The target is a DUF488 family protein from the Terrabacteria group. Its site combines a helical face with neighbouring loops and a small part of a strand, and the binder is a nanobody. All structures and binding effects described here are computed, not measured.

Target sequence: MSILLRRIYDENKTLGGHRVLIDRVWPRGISKEDAELDEWLKEIAPSPDLRKWFNHDPAKFNTFKEAYRKEIKANSEAQSKIQELKAVAADKRLILLFGAKDKEHNHAVVLKEIIEDK

Starting nanobody: EVQLVESGGGLVQPGGSLRLSCAASGFLSVESYTIGWVRRAPGKGEELVARINSFFDKTYYADSVKGRFTISADISKNTAYLQMNSLRVEDTAVYYCARVIYYDGSGYRVLIWGQGTLVTVSS

Predicted complex (target, then binder):
């Protein structure tokens, strides 16, 4: 299983794979053509309220992680998308693209753990 | 529950046309997800004949149908279509609407299958 996390504003597109944006809002300043995405799974992203509360604060990350996992468990669409991503990651490189500047404290980190059953 | 429901199959003469429909339900959006048509014929393997992702304006056609088949979507009806023109006997198959993940080249995986609709091309 190969899952890569890439910030969509910083990435080098030399690697092949299934490219999935996991933010709720489209990244500012990037066209659909330039993004070269295979899928946009906006419904898997944290709720607007949870994202506002988190506000990219590393001190809140552990609480954010627990809350985000609960949101996914309560959402049948999100659960179905997780199963789809697991199937892709079993066959091919999965690239999860996100906009957040903090590459260590964001929802993509949590999603990777979920897909890897960690 | 997410479902894909096909319609529009039938018997047609060589050179004829058919239009298949695939109505999606539940949270499956034909705009956001890649939808494809996969066909199976007796004695042959399966073939992804066409796929579309309407949000990214991406389409793909197998070489066997390129120029004859056209995939499209009506977002307001959450429905995908396969227009099949200049039909040949070798197009005879059960056609499945599918939620697909496309891999580079001709590789793909089907995540959700429709029930299938039979297309028979015979004089």
């Amino acid at each position: 299983m190969s899952i890569l996390l890439r910030r969509i504003y910083d990435e080098n597109k030399t690697l092949g794979g299934h490219r999935v944006l996991i933010d709720r809002v489209w990244p500012r300043g990037i066209s659909k053509e330039d993004a070269e995405l295979d899928e946009w799974l906006k419904e898997i992203a944290p709720s607007p309220d949870l994202r506002k509360w988190f506000n990219h604060d590393p001190a809140k990350f552990n609480t954010f992680k627990e809350a985000y996992r609960k949101e996914i468990k309560a959402n049948s669409e999100a659960q179905s998308k997780i199963q789809e991503l697991k199937a892709v990651a079993a066959d091919k490189r999965l690239i999860l693209l996100f906009g957040a500047k903090d590459k260590e404290h964001n929802h993509a980190v949590v999603l990777k753990e979920i897909i890897e059953d960690k | 529950e997410v479902q894909l429901v096909e319609s529009g199959g039938g018997l047609v003469q060589p050179g004829g046309s058919l239009r298949l429909s695939c109505a999606a339900s539940g949270f499956l959006s034909v705009e956001s997800y890649t939808i494809g048509w996969v066909r199976r014929a007796p004695g042959k393997g399966e073939e992804l004949v066409a796929r579309i992702n309407s949000f990214f304006d991406k389409t793909y056609y197998a070489d066997s149908v390129k120029g004859r088949f056209t995939i499209s979507a009506d977002i307001s009806k959450n429905t995908a279509y396969l227009q099949m023109n200049s039909l040949r006997v070798e197009d005879t198959a059960v056609y499945y609407c599918a939620r697909v993940i496309y891999y580079d080249g001709s590789g793909y995986r089907v995540l959700i299958w429709g029930q299938g609709t039979l297309v028979t091309v015979s004089s």

Numbering runs sequentially along each chain, without an antibody scheme. The target's helical face extends from Ser76 to Asp91, followed by Lys92. His18 lies on a strand, Lys32 on another helix, and Trp26 and the stretch from Glu36 to Trp40 in loops. Each variant is made from the best design so far, initially the starting nanobody, and compared with it.

Tyrosine in place of Thr34, in the binder's CDR1, is expected to hurt binding and is not kept. Threonine only grazes the target's Glu39, and with tyrosine no reliable binding position emerges. So light a contact explains little, though the ring may need more room than is available.

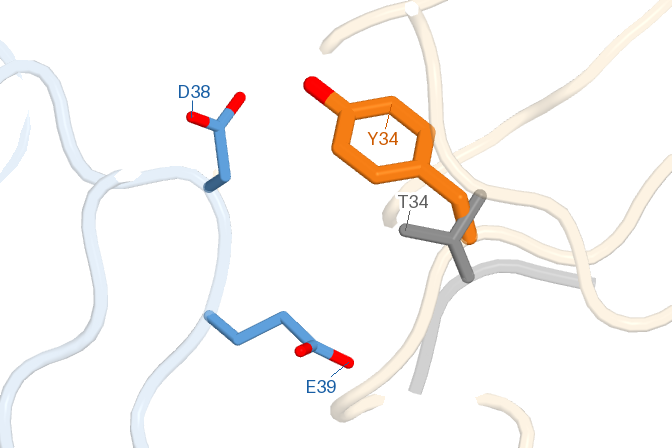
Tyrosine (orange) in place of Thr34 (gray), with target Asp38 and Glu39 (blue). Here and below, any dashes link polar atoms that lie close in one sampled model; the description keeps to bonds found in a majority of the models.

With glutamate in place of Tyr103 and isoleucine in place of Leu111, both in CDR3, predicted affinity is far lower, and both changes are dropped. Tyr103 lies against the target's Asp91 and Lys92 and hydrogen-bonds to Asp91, while Leu111 rests on target Glu84. The variant cannot be placed with confidence. A carboxylate near Asp91 could be repelled, but either change may be responsible.

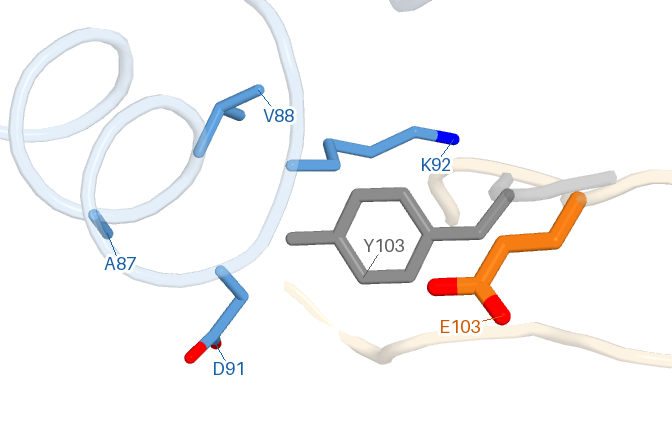
Glutamate in place of Tyr103, with target Ala87, Val88, Asp91 and Lys92.

Tryptophan in place of Arg109 in CDR3 is predicted to be damaging, so arginine stays. It leans on the target's Ala87 and forms a salt bridge with Asp91. A bulky, neutral indole cannot pair charges this way, which may be why the variant finds no convincing fit.

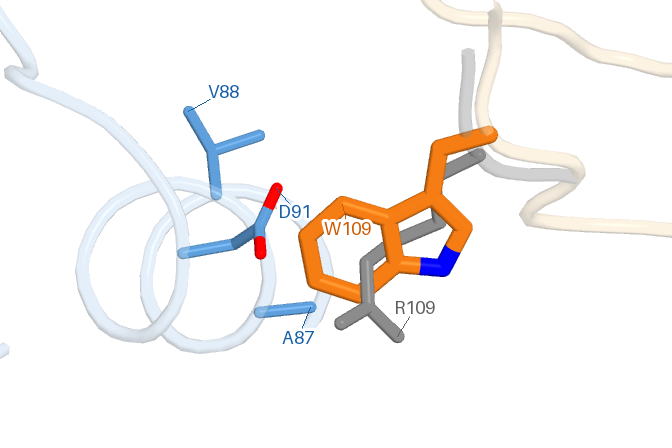
Tryptophan in place of Arg109, with target Ala87, Val88 and Asp91.

A variant with tryptophan in place of Lys58 in CDR2 and leucine in place of Ile101 in CDR3 is expected to be a much weaker binder and is set aside. Lys58 hydrogen-bonds to the backbone of target Leu37, and Ile101 sits against target His18 and Val88. The new contacts are uncertain; losing a flexible donor or reshaping a hydrophobic contact could each be costly.

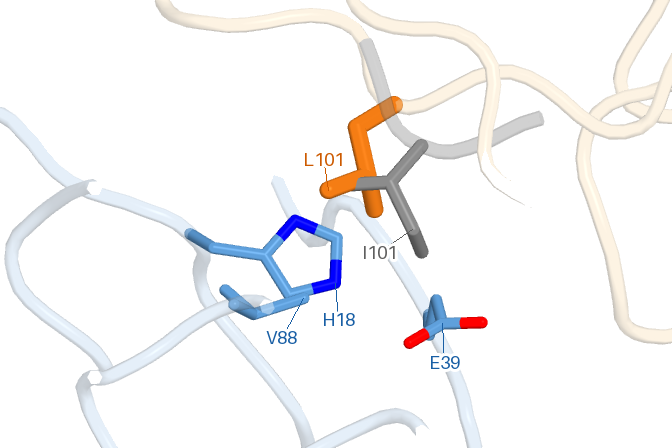
Leucine in place of Ile101, with target His18, Glu39 and Val88.

Lysine in place of both Arg99 and Tyr103 in CDR3 makes the nanobody far less likely to bind, by the model, and neither change is retained. Arg99 forms salt bridges with the target's Glu39 and Glu84, whereas the variant has no dependable placement. Lysine may span those carboxylates less well than arginine's broad guanidinium group, and at 103 it removes a ring and brings positive charge near target Lys92.

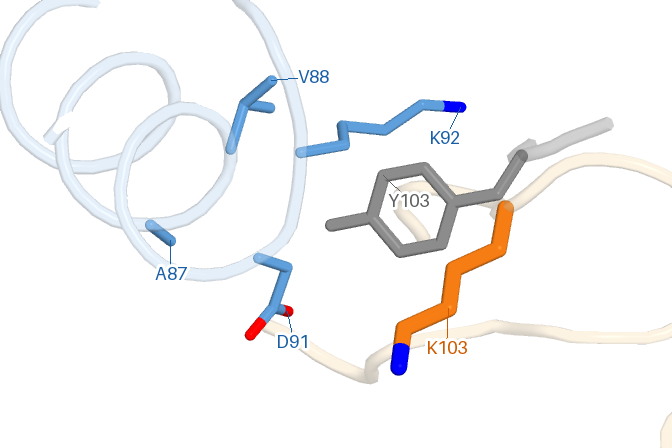
Lysine in place of Tyr103, with target Ala87, Val88, Asp91 and Lys92.

Leucine in place of Phe27 in CDR1, together with tyrosine in place of Phe56 in CDR2, is expected to hurt badly, so both phenylalanines remain. Phe27 covers Glu77 and Ser80 on the target helix, and Phe56 lies along the target loop at Leu37, Asp38 and Glu39. How the variant would sit is unclear. Leucine offers less flat surface, and tyrosine's hydroxyl might crowd the loop.

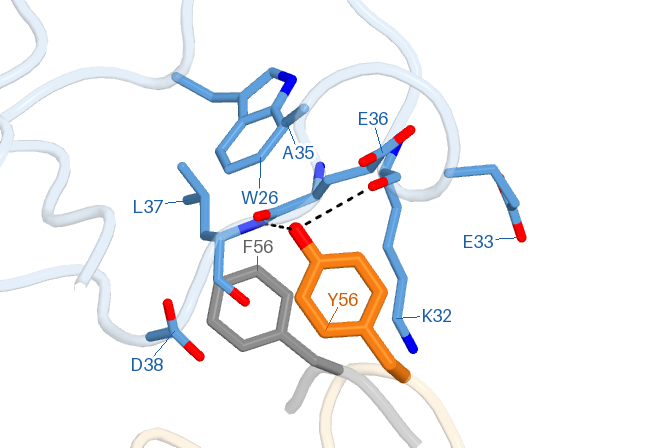
Tyrosine in place of Phe56, with target residues including Trp26, Lys32, Leu37 and Asp38.

Valine in place of Ile101 and serine in place of Asp104, both in CDR3, are predicted to be tolerated, but bring no clear gain and are not carried forward. Valine meets the target's His18 and Val88 as isoleucine does, suggesting that a smaller beta-branched side chain suffices. Asp104 only brushes target Lys92, and serine makes no lasting contact, so there seems little to lose.

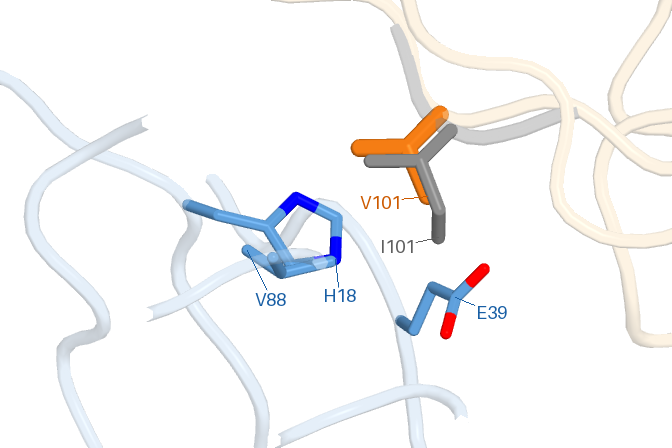
Valine in place of Ile101, with target His18, Glu39 and Val88.

Predicted affinity is much lower with isoleucine in place of Phe56 and histidine in place of Lys58, and CDR2 stays as it was. Both original residues hold the target loop around Leu37, while the variant has no well-defined bound position. Isoleucine may cover the loop less fully than a ring, and histidine may be too short to reach its backbone.

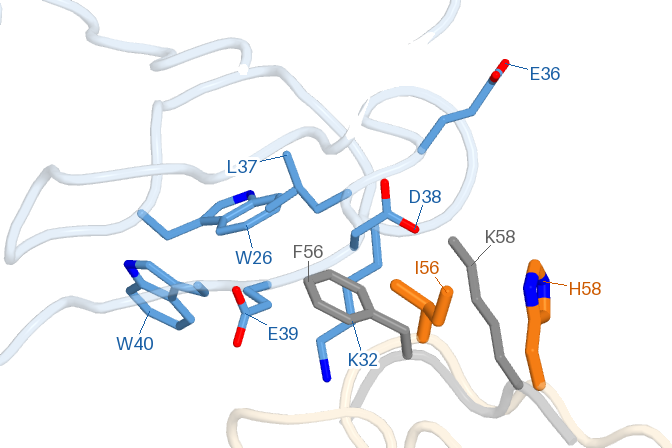
Isoleucine in place of Phe56 and histidine in place of Lys58, with target Trp26, Lys32 and Glu36 through Trp40.

Isoleucine in place of Tyr103 is predicted to be severely damaging and is discarded. Tyrosine's contacts with target Asp91 and Lys92 give way to an unresolved interface. Because the change comes alone, it suggests that hydrophobicity is not enough here and that a flat ring fits better than a branched chain.

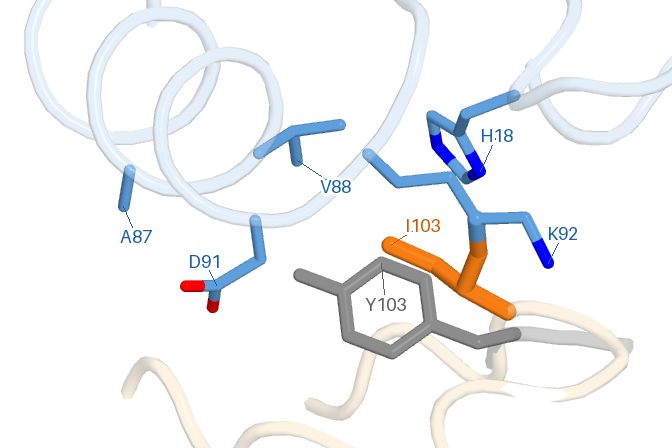
Isoleucine in place of Tyr103, with target His18, Ala87, Val88, Asp91 and Lys92.

The CDR3 variant with phenylalanine in place of Tyr102 and valine in place of Leu111 is expected to be a weaker binder and is not adopted. Tyr102 has no persistent target contact, Leu111 touches target Glu84, and the new arrangement is uncertain. Valine may fall short of the helix, although an indirect effect from position 102 is also possible.

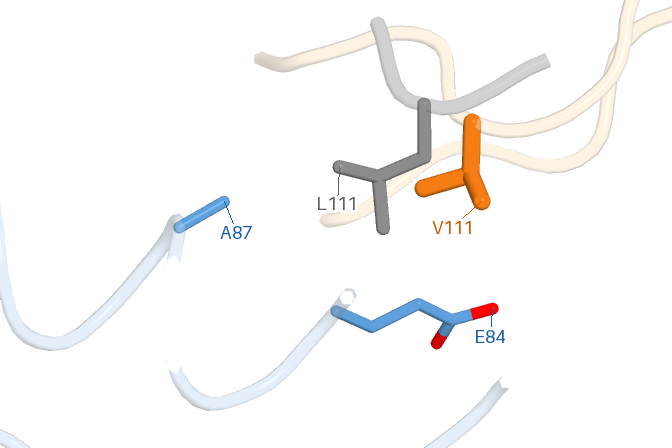
Valine in place of Leu111, with target Glu84 and Ala87.

By the model, a nanobody with asparagine in place of Thr34 and isoleucine in place of Arg99 is much less likely to bind, so the original residues stay. No trustworthy complex is predicted. Thr34 scarcely reaches the target, so losing arginine's charge pairing with target Glu39 and Glu84 is the likelier cause, though this variant does not isolate it.

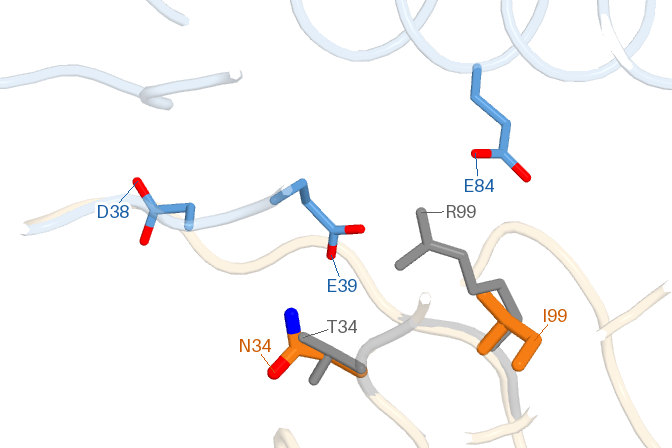
Isoleucine in place of Arg99 and asparagine in place of Thr34, overlaid on the earlier design's pose, with target Asp38, Glu39 and Glu84.

Lysine in place of Arg109 is expected to help, and this variant becomes the best design so far. Lysine preserves both the contact with target Ala87 and the salt bridge to Asp91. Elsewhere, binder Phe27 gains contact with target Ser76, and binder Tyr103 no longer rests on Asp91. Taken with the tryptophan result, this suggests that positive charge suits position 109, although the contacts do not clearly explain lysine's advantage.

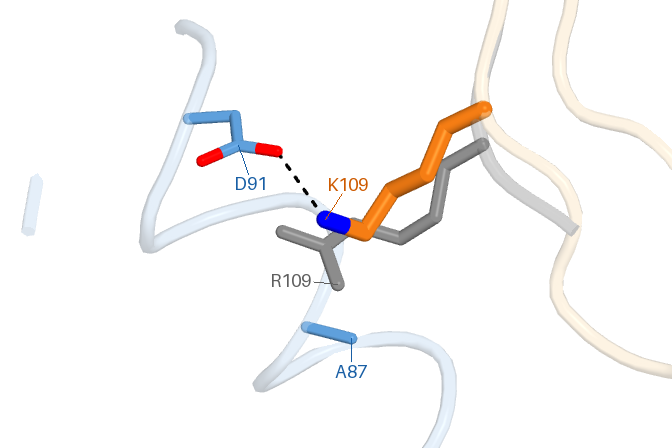
Lysine in place of Arg109, with target Ala87 and Asp91.

With serine in place of Tyr33 in CDR1 and arginine in place of Lys58, predicted affinity is far higher, and both changes join Lys109. Tyr33 lies against the target's Leu41 and Lys81 and hydrogen-bonds to Glu43 and Lys81, whereas serine only skims Lys81. Arginine keeps the hydrogen bond to the backbone of target Leu37, and binder Phe56 loses contact with target Asp38. These contacts do not account for the gain. Serine might relieve crowding, or arginine might hold the backbone better, but neither can be credited alone.

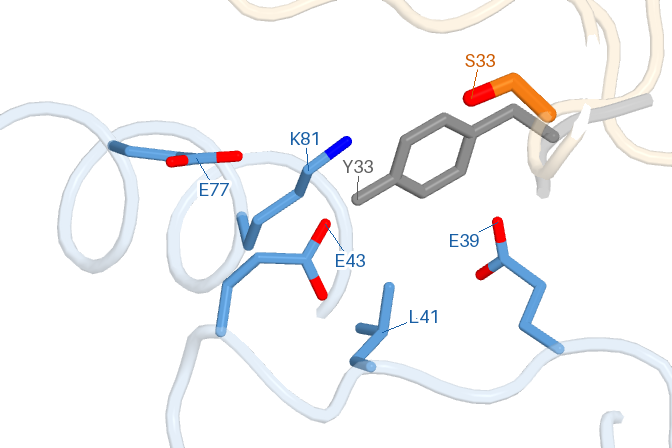
Serine in place of Tyr33, with target Glu39, Leu41, Glu43, Glu77 and Lys81.

Phenylalanine in place of Tyr103 and glutamate in place of Ser106, both in CDR3, are predicted to be advantageous and are carried forward. By this stage Tyr103 rests only on target Lys92, while phenylalanine also reaches the nonpolar Val88. Ser106 hardly meets Lys92, but the longer, negatively charged glutamate forms a salt bridge with it. Either change may supply the gain, and the tyrosine hydroxyl appears dispensable in this setting.

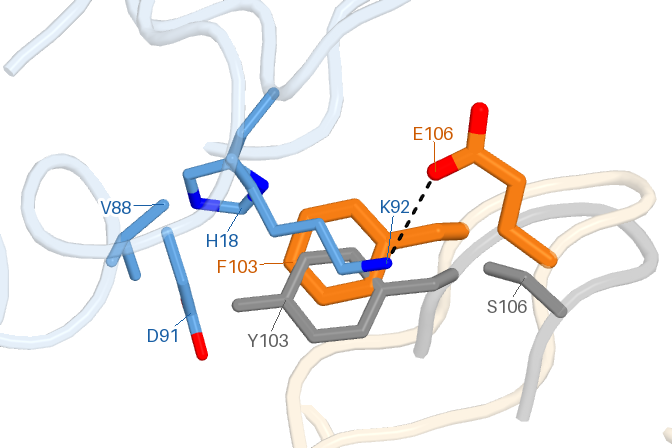
Phenylalanine in place of Tyr103 and glutamate in place of Ser106, with target His18, Val88, Asp91 and Lys92.

Leucine in place of Phe27, combined with serine in place of Phe56, is expected to hurt greatly, and neither is kept. In the best design so far, Phe27 lies on target Ser76 and Glu77 and makes a backbone hydrogen bond with Lys81, while Phe56 covers target Leu37 and Glu39. The variant settles into no reliable position. Lost aromatic surface is a plausible cause, but neither position is ever changed alone.

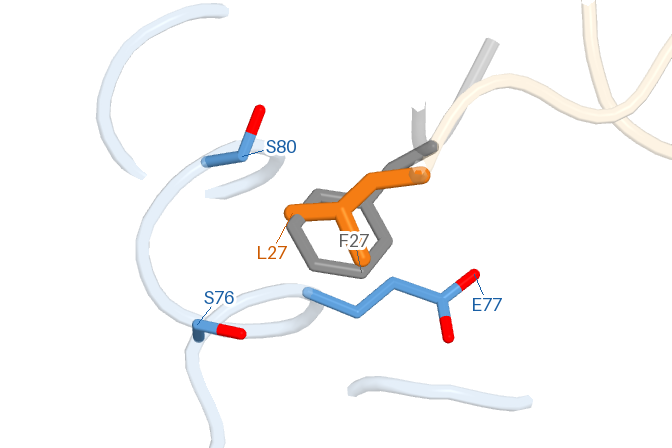
Leucine in place of Phe27, with target Ser76, Glu77 and Ser80.

The best design overall carries Ser33, Arg58, Phe103, Glu106 and Lys109. It is expected to be a much stronger binder than the starting nanobody, and its interface is modelled with confidence.

Final sequence: EVQLVESGGGLVQPGGSLRLSCAASGFLSVESSTIGWVRRAPGKGEELVARINSFFDRTYYADSVKGRFTISADISKNTAYLQMNSLRVEDTAVYYCARVIYFDGEGYKVLIWGQGTLVTVSS

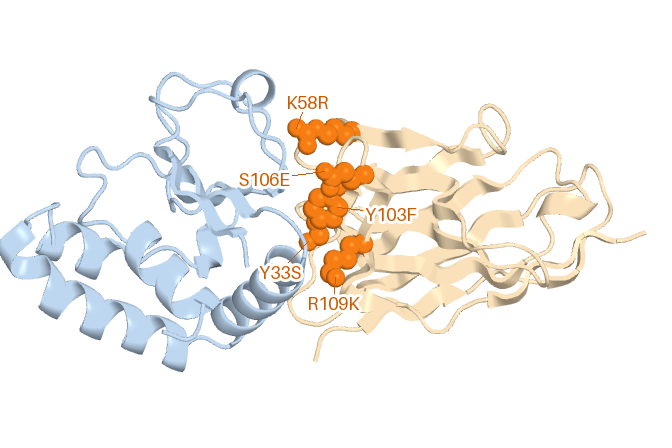
The whole final complex, with the target pale blue, the binder pale orange and side chains that differ from the start as orange spheres.

Against this target, the predictions favor a CDR3 that matches the site's charges: arginine at 99 for the target's Glu39 and Glu84, lysine at 109 for its Asp91, and glutamate at 106 for its Lys92. Around these, they favor an aromatic ring at binder position 103, isoleucine or valine at 101 against target His18 and Val88, and leucine at 111 against target Glu84.

In CDR2, the favored design keeps Phe55, which is never varied and nestles against the target's Trp26, Lys32 and Trp40, with a backbone hydrogen bond to Lys32. Binder Phe56 and a long hydrogen-bond donor at 58 hold the target loop at Leu37. In CDR1, Phe27 covers the helix, and a small serine at 33 is favored when paired with Arg58.

The single changes that the predictions advise against are tyrosine at binder position 34, isoleucine at 103 and tryptophan at 109. Paired changes also argue, less specifically, against replacing the binder's Phe27, Phe56, Arg99 or Leu111, and against a charge at 103, a ring at 58 or leucine at 101.